# A helical minibinder on the surface of a CBM2 domain

The target, from an actinomycete CBM2 domain-containing protein: MSLNSWNGGFVATVTVTAGSSGTNGWTVSMTLPSGATITNTWNAQASGTSGAVRFTNVSYNGRIAAGQSTQFGFQGTGSATGMTPSCTAS

The starting binder, 93 residues long: SLFRLRRLRARLARVAKEKNPKRLVRGLISIIDEAIEVVRESDKISSRVKRELITDLRNAKSILKKERNDDAKYANVQVLDEILDAIEKLLAQ

Computed backbone of the complex, before any changes:
């Protein structure tokens, strides 16, 4: 995960990499720090804007060949320090 | 259309160097508007995917139009670059 932050805001990029079997659909879970709120998400769908959030693939990036990657991003307000993504591959 | 998208990505790289935040925002909005057109015109992108991409582009435009923080304005270069990268990959397949 890449994080670009400033006073009161952030842009994050998450890389989703398929294992040796590839994947057909993915979910990335994370818990946002207190005070952090998502204002926009691209290349993924977000389940909410704060707290425990799940990001799921969109129709064009869910199929990832073995060893390949896709990226999604989100931006928001507050501080994003301490975010730790958890991936679930299908 | 791949050519148009690659020209947009080159234009994004130039806009990213703009020192005036107002000019940066105008440049980014112009790029967003043309990217929407490129997506709409493509026969390589399904209707479902077009809707998803256009939603991402419209959301980015809406946030950018309301953005008051100069650092946040410049961070939108990264947002657009990532959306345009996804479009380029779809057009190149």
């Amino acid at each position: 995960m890449s994080l670009n932050s400033w006073n009161g805001g952030f842009v994050a990029t998450v890389t989703v990499t398929a294992g040796s079997s590839g994947t057909n659909g993915w979910t990335v879970s994370m818990t946002l720090p207190s005070g952090a709120t998502i204002t926009n998400t691209w290349n993924a769908q977000a389940s909410g804007t704060s707290g425990a959030v799940r990001f799921t693939n969109v129709s064009y990036n869910g199929r990832i060949a073995a060893g390949q990657s896709t990226q999604f991003g989100f931006q928001g307000t507050g501080s994003a320090t301490g975010m730790t993504p958890s991936c679930t591959a299908s | 259309s791949l050519f148009r998208l690659r020209r947009l990505r080159a234009r994004l790289a130039r806009v990213a160097k703009e020192k005036n935040p107002k000019r940066l925002v105008r440049g980014l909005i112009s790029i967003i508007d043309e990217a929407i057109e490129v997506v709409r015109e493509s026969d390589k992108i399904s209707s479902r995917v077009k809707r998803e991409l256009i939603t991402d582009l419209r959301n980015a435009k809406s946030i950018l139009k309301k953005e008051r923080n100069d650092d946040a304005k410049y961070a939108n270069v990264q947002v657009l670059d990532e959306i345009l990268d996804a479009i380029e990959k779809l057009l190149a397949q």

The site spans target strands carrying Trp6, Val11, Thr13, Asn40 and Trp42, along with loops bearing Asn43 and Val58 to Tyr60. The binder lays helices 3 and 4 across it. All structures and effects on binding here come from prediction, with nothing measured at the bench. Each candidate is compared with the parent sequence, the best design up to that point, and every replacement is in the binder.

## Helix 4 at the target's Trp6

Against the parent sequence, Ala72→Leu is predicted to make a poorer binder. Either side chain rests on the target's Trp6, but with leucine the binder's Ile63 loses target Thr39 and its Val79 loses target Val11. The extra bulk probably shifts how the helices sit.

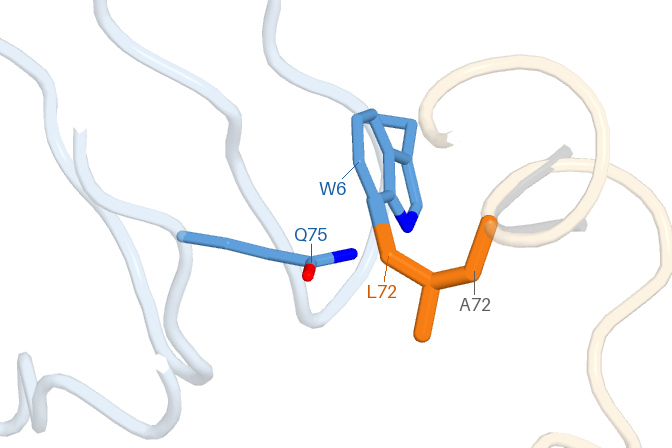
Ala72→Leu beside target Trp6 and Gln75, with the old side chain gray, the new one orange and target residues blue. In every panel, a dashed line is a polar contact in that particular model; the text follows the consensus of the predictions, so the two can differ.

For modelled binding, Ala72→Ile is harmful. Contact with Trp6 survives, while the target's Val11 trades the binder's Val79 for its Ala75. A differently branched hydrophobe seems no easier to accommodate, so alanine stays.

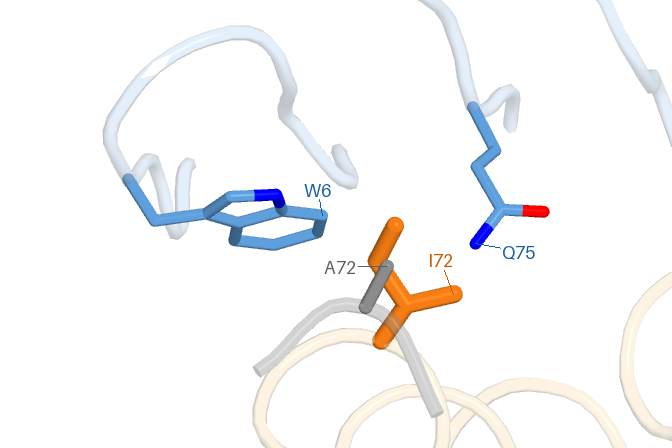
Ala72→Ile with target Trp6 and Gln75.

## Helix 3 and the target's Val58–Tyr60 loop

Ser42→Ala with Val49→Ala is a predicted gain for binding. The binder's position 42 lies in a loop and has no lasting target contact in either form. Position 49, on helix 3, meets the target's Tyr60 before and after. A smaller side chain might let the helix settle more comfortably, but the contacts show no cause and neither replacement can be credited alone. Both enter the parent sequence.

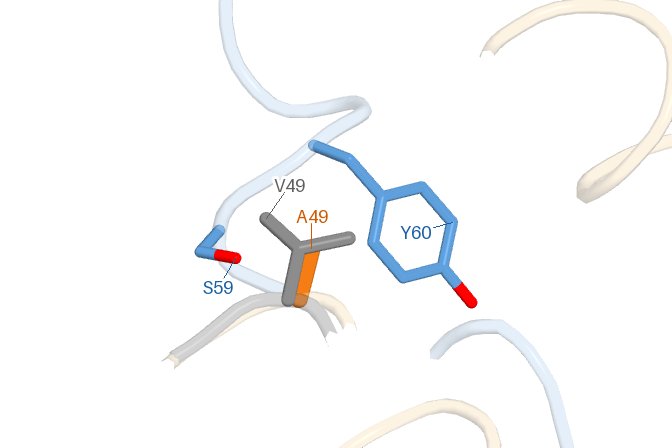
Val49→Ala near target Ser59 and Tyr60.

What Ile54→Val does, basically, is leave predicted binding as it was. Neither residue at this helix 3 position engages the target, so shedding a carbon has little to disturb. Isoleucine is kept.

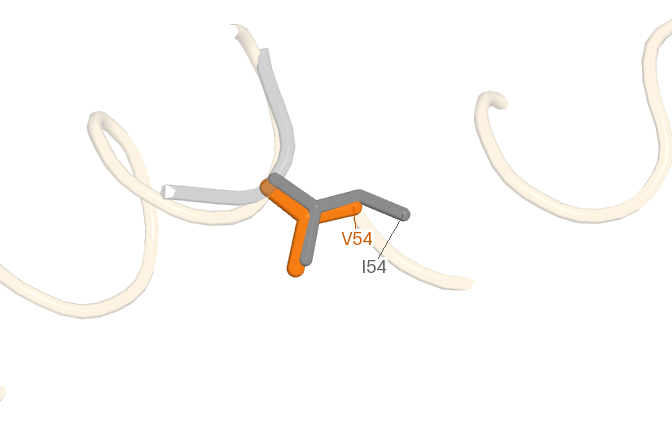
Ile54→Val, with no target residue near enough to draw.

With Glu52→Gln in place, computed binding falls. Glutamate on helix 3 lies against the target's Val58 and Ser59 and hydrogen-bonds to both the backbone and side chain of Ser59. Glutamine keeps those bonds and the Val58 contact but loses the close fit against Ser59. A charged carboxylate may simply be a better acceptor here than an amide.

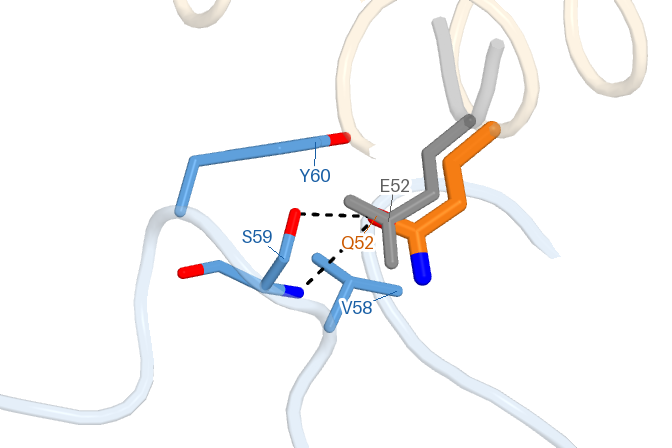
Glu52→Gln with target Val58, Ser59 and Tyr60.

At a glance, Glu52→Arg with Asn59→Trp seems to hurt predicted binding badly. Arginine gives up the bonds to target Ser59, bonding instead to the backbone of Ala44 and lying against Val58 and Tyr60. Further along helix 3, tryptophan presses on the target's Asn40, which asparagine only grazed, and the binder's Ile63 loses target Thr39 and Gln75. Replacing an acceptor with a long, positive donor is a plausible cause, though the bulky tryptophan could share the blame.

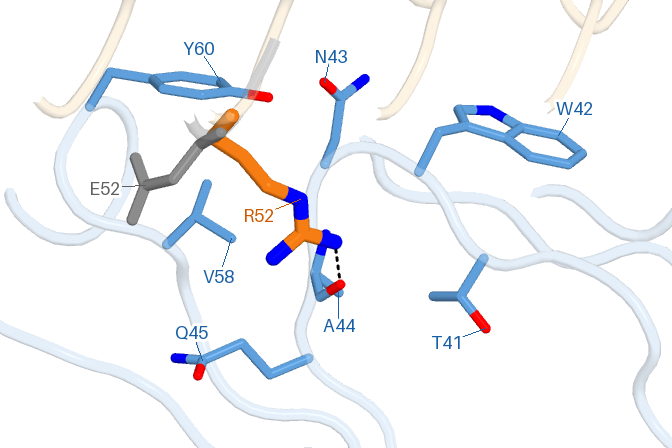
Glu52→Arg among target residues including Ala44, Val58 and Tyr60.

## The strand face and its flanking aromatics

Ala72→Gln is predicted to leave a poorer binder than the parent sequence. Glutamine still touches the target's Trp6, while the binder's Ile63 again loses target Thr39. Since a polar side chain fares poorly along with both hydrophobic ones, size looks like the common problem.

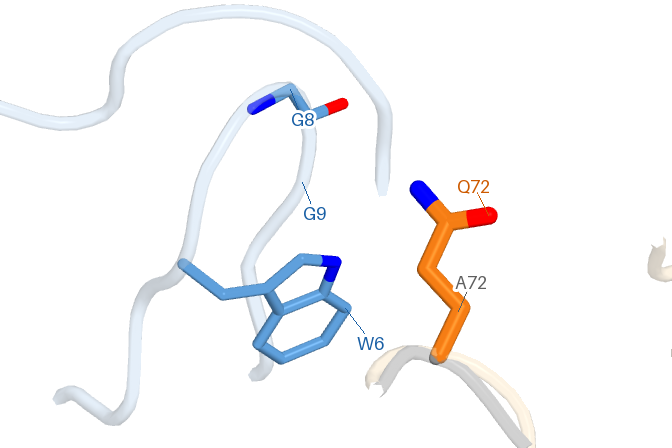
Ala72→Gln with target Trp6, Gly8 and Gly9.

In the prediction, Glu82→Tyr is very harmful to binding. From helix 4, glutamate hydrogen-bonds to the target's Thr13 and Trp42, and its backbone bonds to Asn43. Tyrosine makes none of these bonds and merely lies against target Thr13 and Gln71. The binder's Ile63 also loses target Gln75, and its Gln78 loses target Val11. A carboxylate suits the threonine hydroxyl and indole NH, and a ring is apparently a poor substitute.

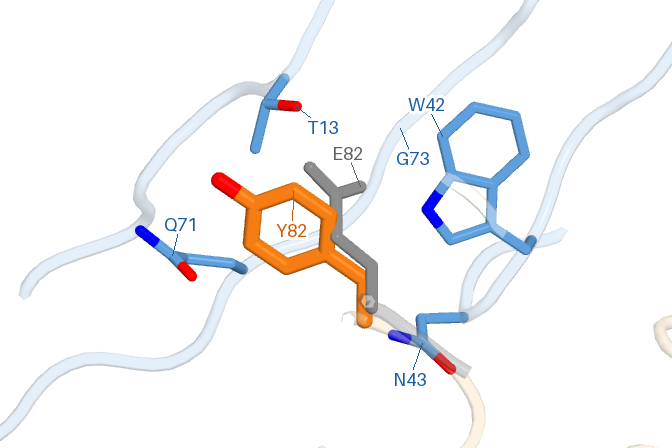
Glu82→Tyr with target Thr13, Trp42, Asn43, Gln71 and Gly73.

Arg48→His comes out binding-neutral in the model. Both residues lean from helix 3 onto the target's Ser59, suggesting that this contact needs neither arginine's length nor its full charge. Arginine remains.

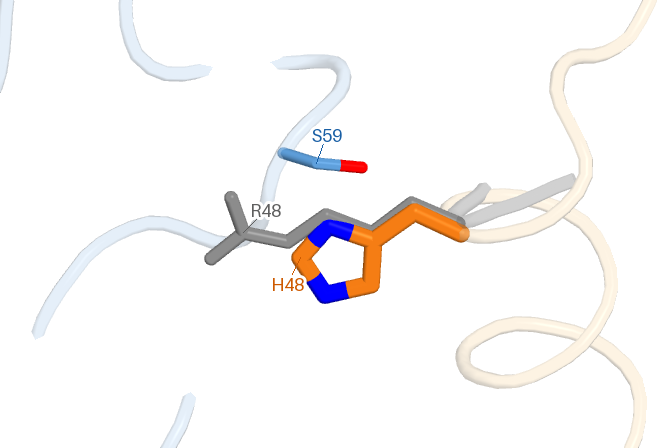
Arg48→His next to target Ser59.

The predicted effect of Ala75→Leu is to reduce binding. Alanine on helix 4 sits on the target's Trp6. Leucine reaches target Val11 as well, and the binder's Gln78 gains a hydrogen bond to target Asn4, but its Asp71 comes off Trp6. As at position 72, a larger residue may keep the helix from lying close to the indole.

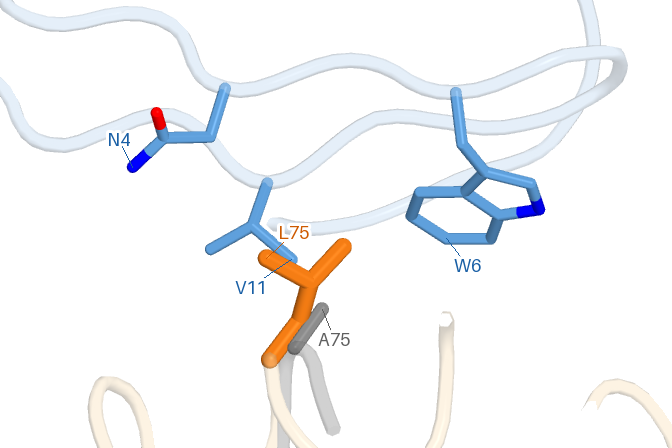
Ala75→Leu with target Asn4, Trp6 and Val11.

With Ala86→Pro in place, predicted binding rises. Alanine, late in helix 4, only brushes the target's Asn43 and Tyr60. Proline fits against Tyr60, and the bond from the binder's Gln78 to target Asn4 appears. Proline often disrupts helices, but its ring also pairs well with aromatic faces, which may be the benefit here. It joins the parent sequence.

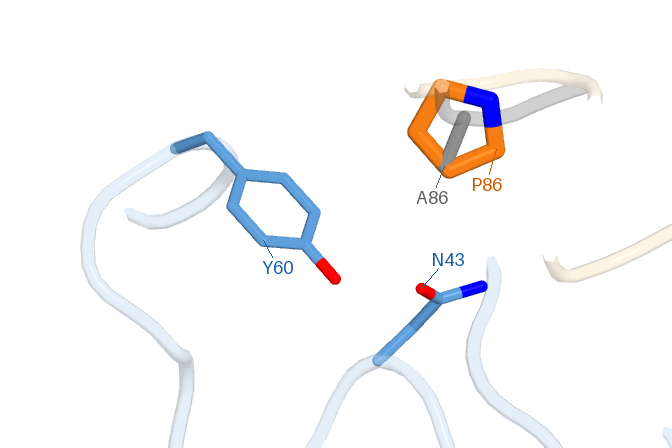
Ala86→Pro with target Asn43 and Tyr60.

## The margins and middle of the interface

On a quick look, Asn69→Tyr seems to hurt computed binding. Asparagine, in the loop before helix 4, skims the target's Trp6 and Asn7. Tyrosine finds no stable partner, and the binder's Gln78 loses its bond to target Asn4. Asparagine may support a loop shape that positions the helix, though such faint contacts cannot settle that.

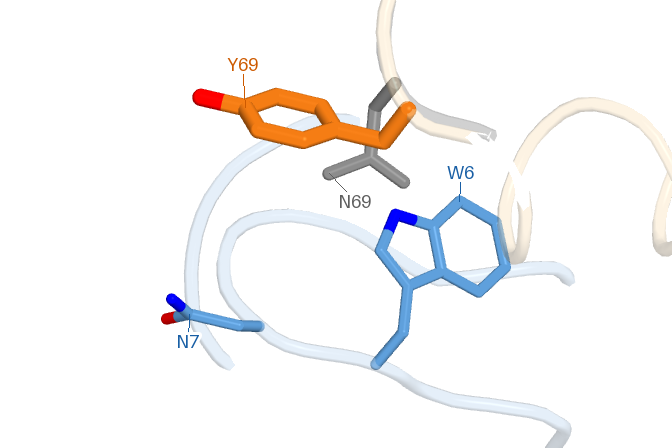
Asn69→Tyr near target Trp6 and Asn7.

Against the parent sequence, Ala49→Ser is predicted to leave the binder essentially unchanged. In this parent, alanine sits only lightly against the target's Ser59 and Tyr60. Serine adds a hydrogen bond to Ser59, while the bond from binder Gln78 to target Asn4 drops out. The changes may cancel, or a bond that competes with water may be worth little. Alanine stays.

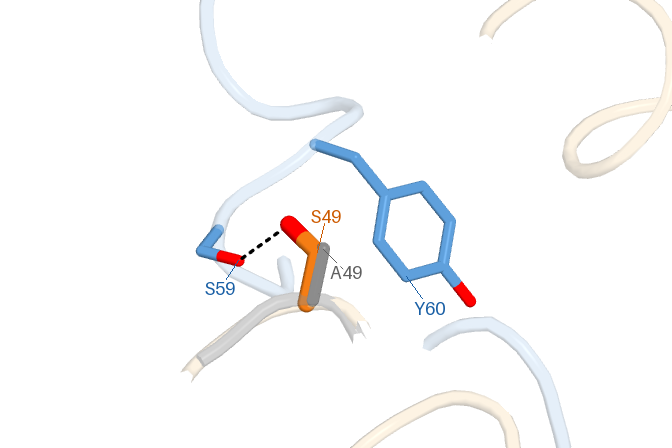
Ala49→Ser with target Ser59 and Tyr60.

For predicted binding, Asn76→Gln is beneficial. Both amides, on helix 4, make only glancing contact with the target's Gln75, so the contacts do not explain the gain. Glutamine's greater preference for helices is one possibility. The replacement is carried into the parent sequence.

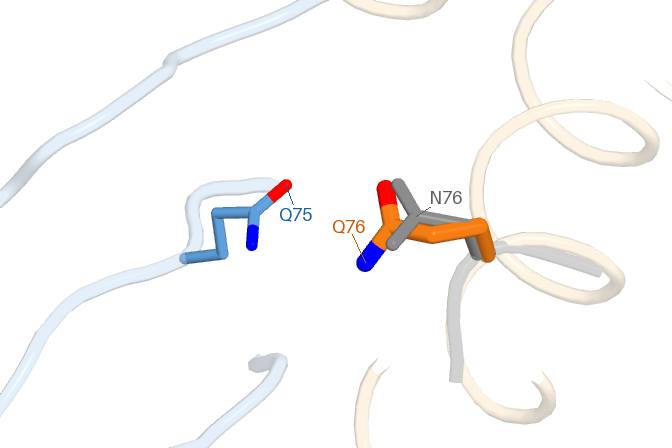
Asn76→Gln near target Gln75.

Leu28→Ile is binding-neutral by prediction. This helix 2 position holds no target contact with either isomer, and the fold presumably accepts both. Leucine is retained.

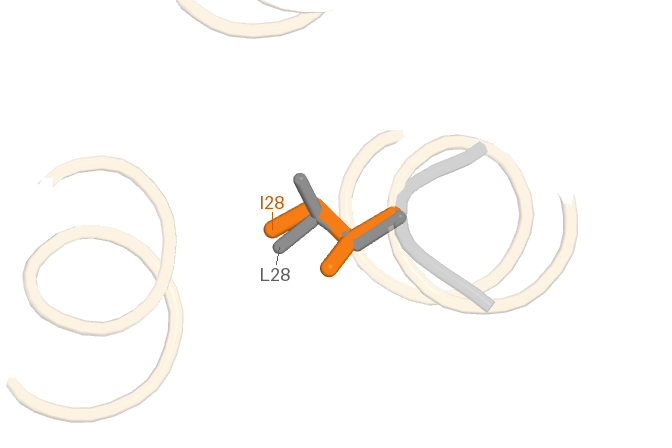
Leu28→Ile, with no target residue within drawing range.

What Ala60→Gly with Glu82→Trp does is sharply reduce modelled binding. The binder's position 60, on helix 3, stays at the fringe of target Asn40, to which the binder's Asn59 now bonds. Tryptophan spreads over the target's Val11, Thr13, Trp42 and Gln71 and keeps the backbone bond to Asn43, but the carboxylate's bonds are gone. The binder's Gln78 also loses its bonds to target Asn4 and Thr13. The echo of Glu82→Tyr points to the broken polar network, although glycine may also loosen helix 3.

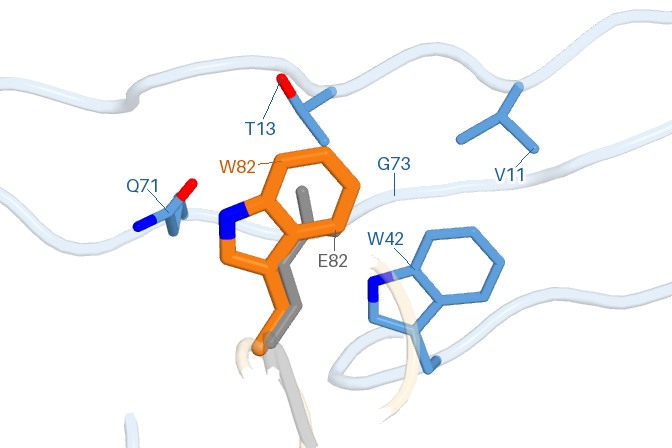
Glu82→Trp with target Val11, Thr13, Trp42, Gln71 and Gly73.

With Asp71→Ser in place, predicted binding stays level. Either residue on helix 4 touches the target's Trp6, so the negative charge appears dispensable. Aspartate is kept.

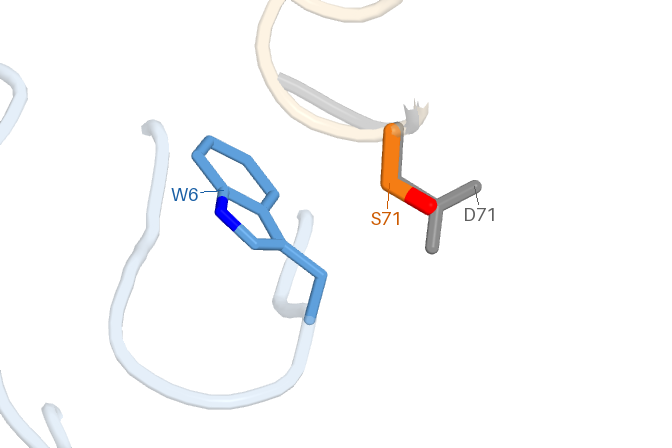
Asp71→Ser beside target Trp6.

## The interface as a whole

The best design carries Ser42→Ala, Val49→Ala, Asn76→Gln and Ala86→Pro. It is predicted to bind far better than the starting binder, and its interface is modelled with confidence.

Its sequence: SLFRLRRLRARLARVAKEKNPKRLVRGLISIIDEAIEVVREADKISSRAKRELITDLRNAKSILKKERNDDAKYAQVQVLDEILDPIEKLLAQ

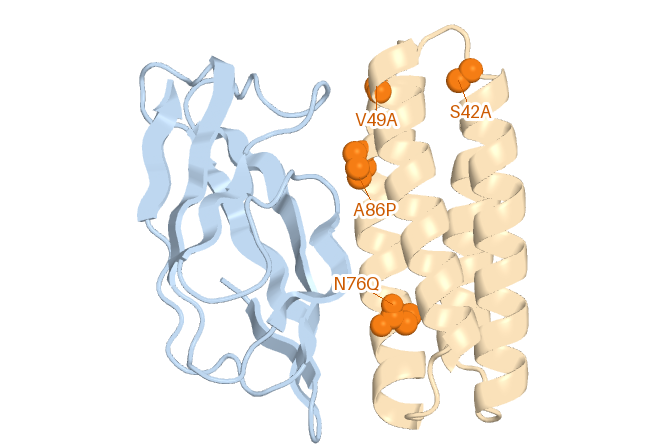
The final complex, with the target pale blue, the binder pale orange and side chains that differ from the start as orange spheres.

The predictions favor glutamate at binder positions 82 and 52, the first bonding to the target's Thr13 and Trp42 and the second to its Ser59. The binder's Asp56 and Gln78 add bonds to the target's Asn43 backbone and Thr13, respectively, though neither was varied.

Over the target's Trp6, the models prefer alanine at binder positions 72 and 75. Target Tyr60 is best met by proline at 86, alongside the untested Leu53 and Leu90, while the binder's Val79 and Ile83, also untested, cover target Trp42. Glutamine is favored over asparagine at binder position 76, and positions 48, 49 and 71 allow some latitude.

The changes to avoid, on these predictions, are added bulk over Trp6, tyrosine in place of the binder's Asn69, and loss of either key carboxylate, above all an aromatic at 82.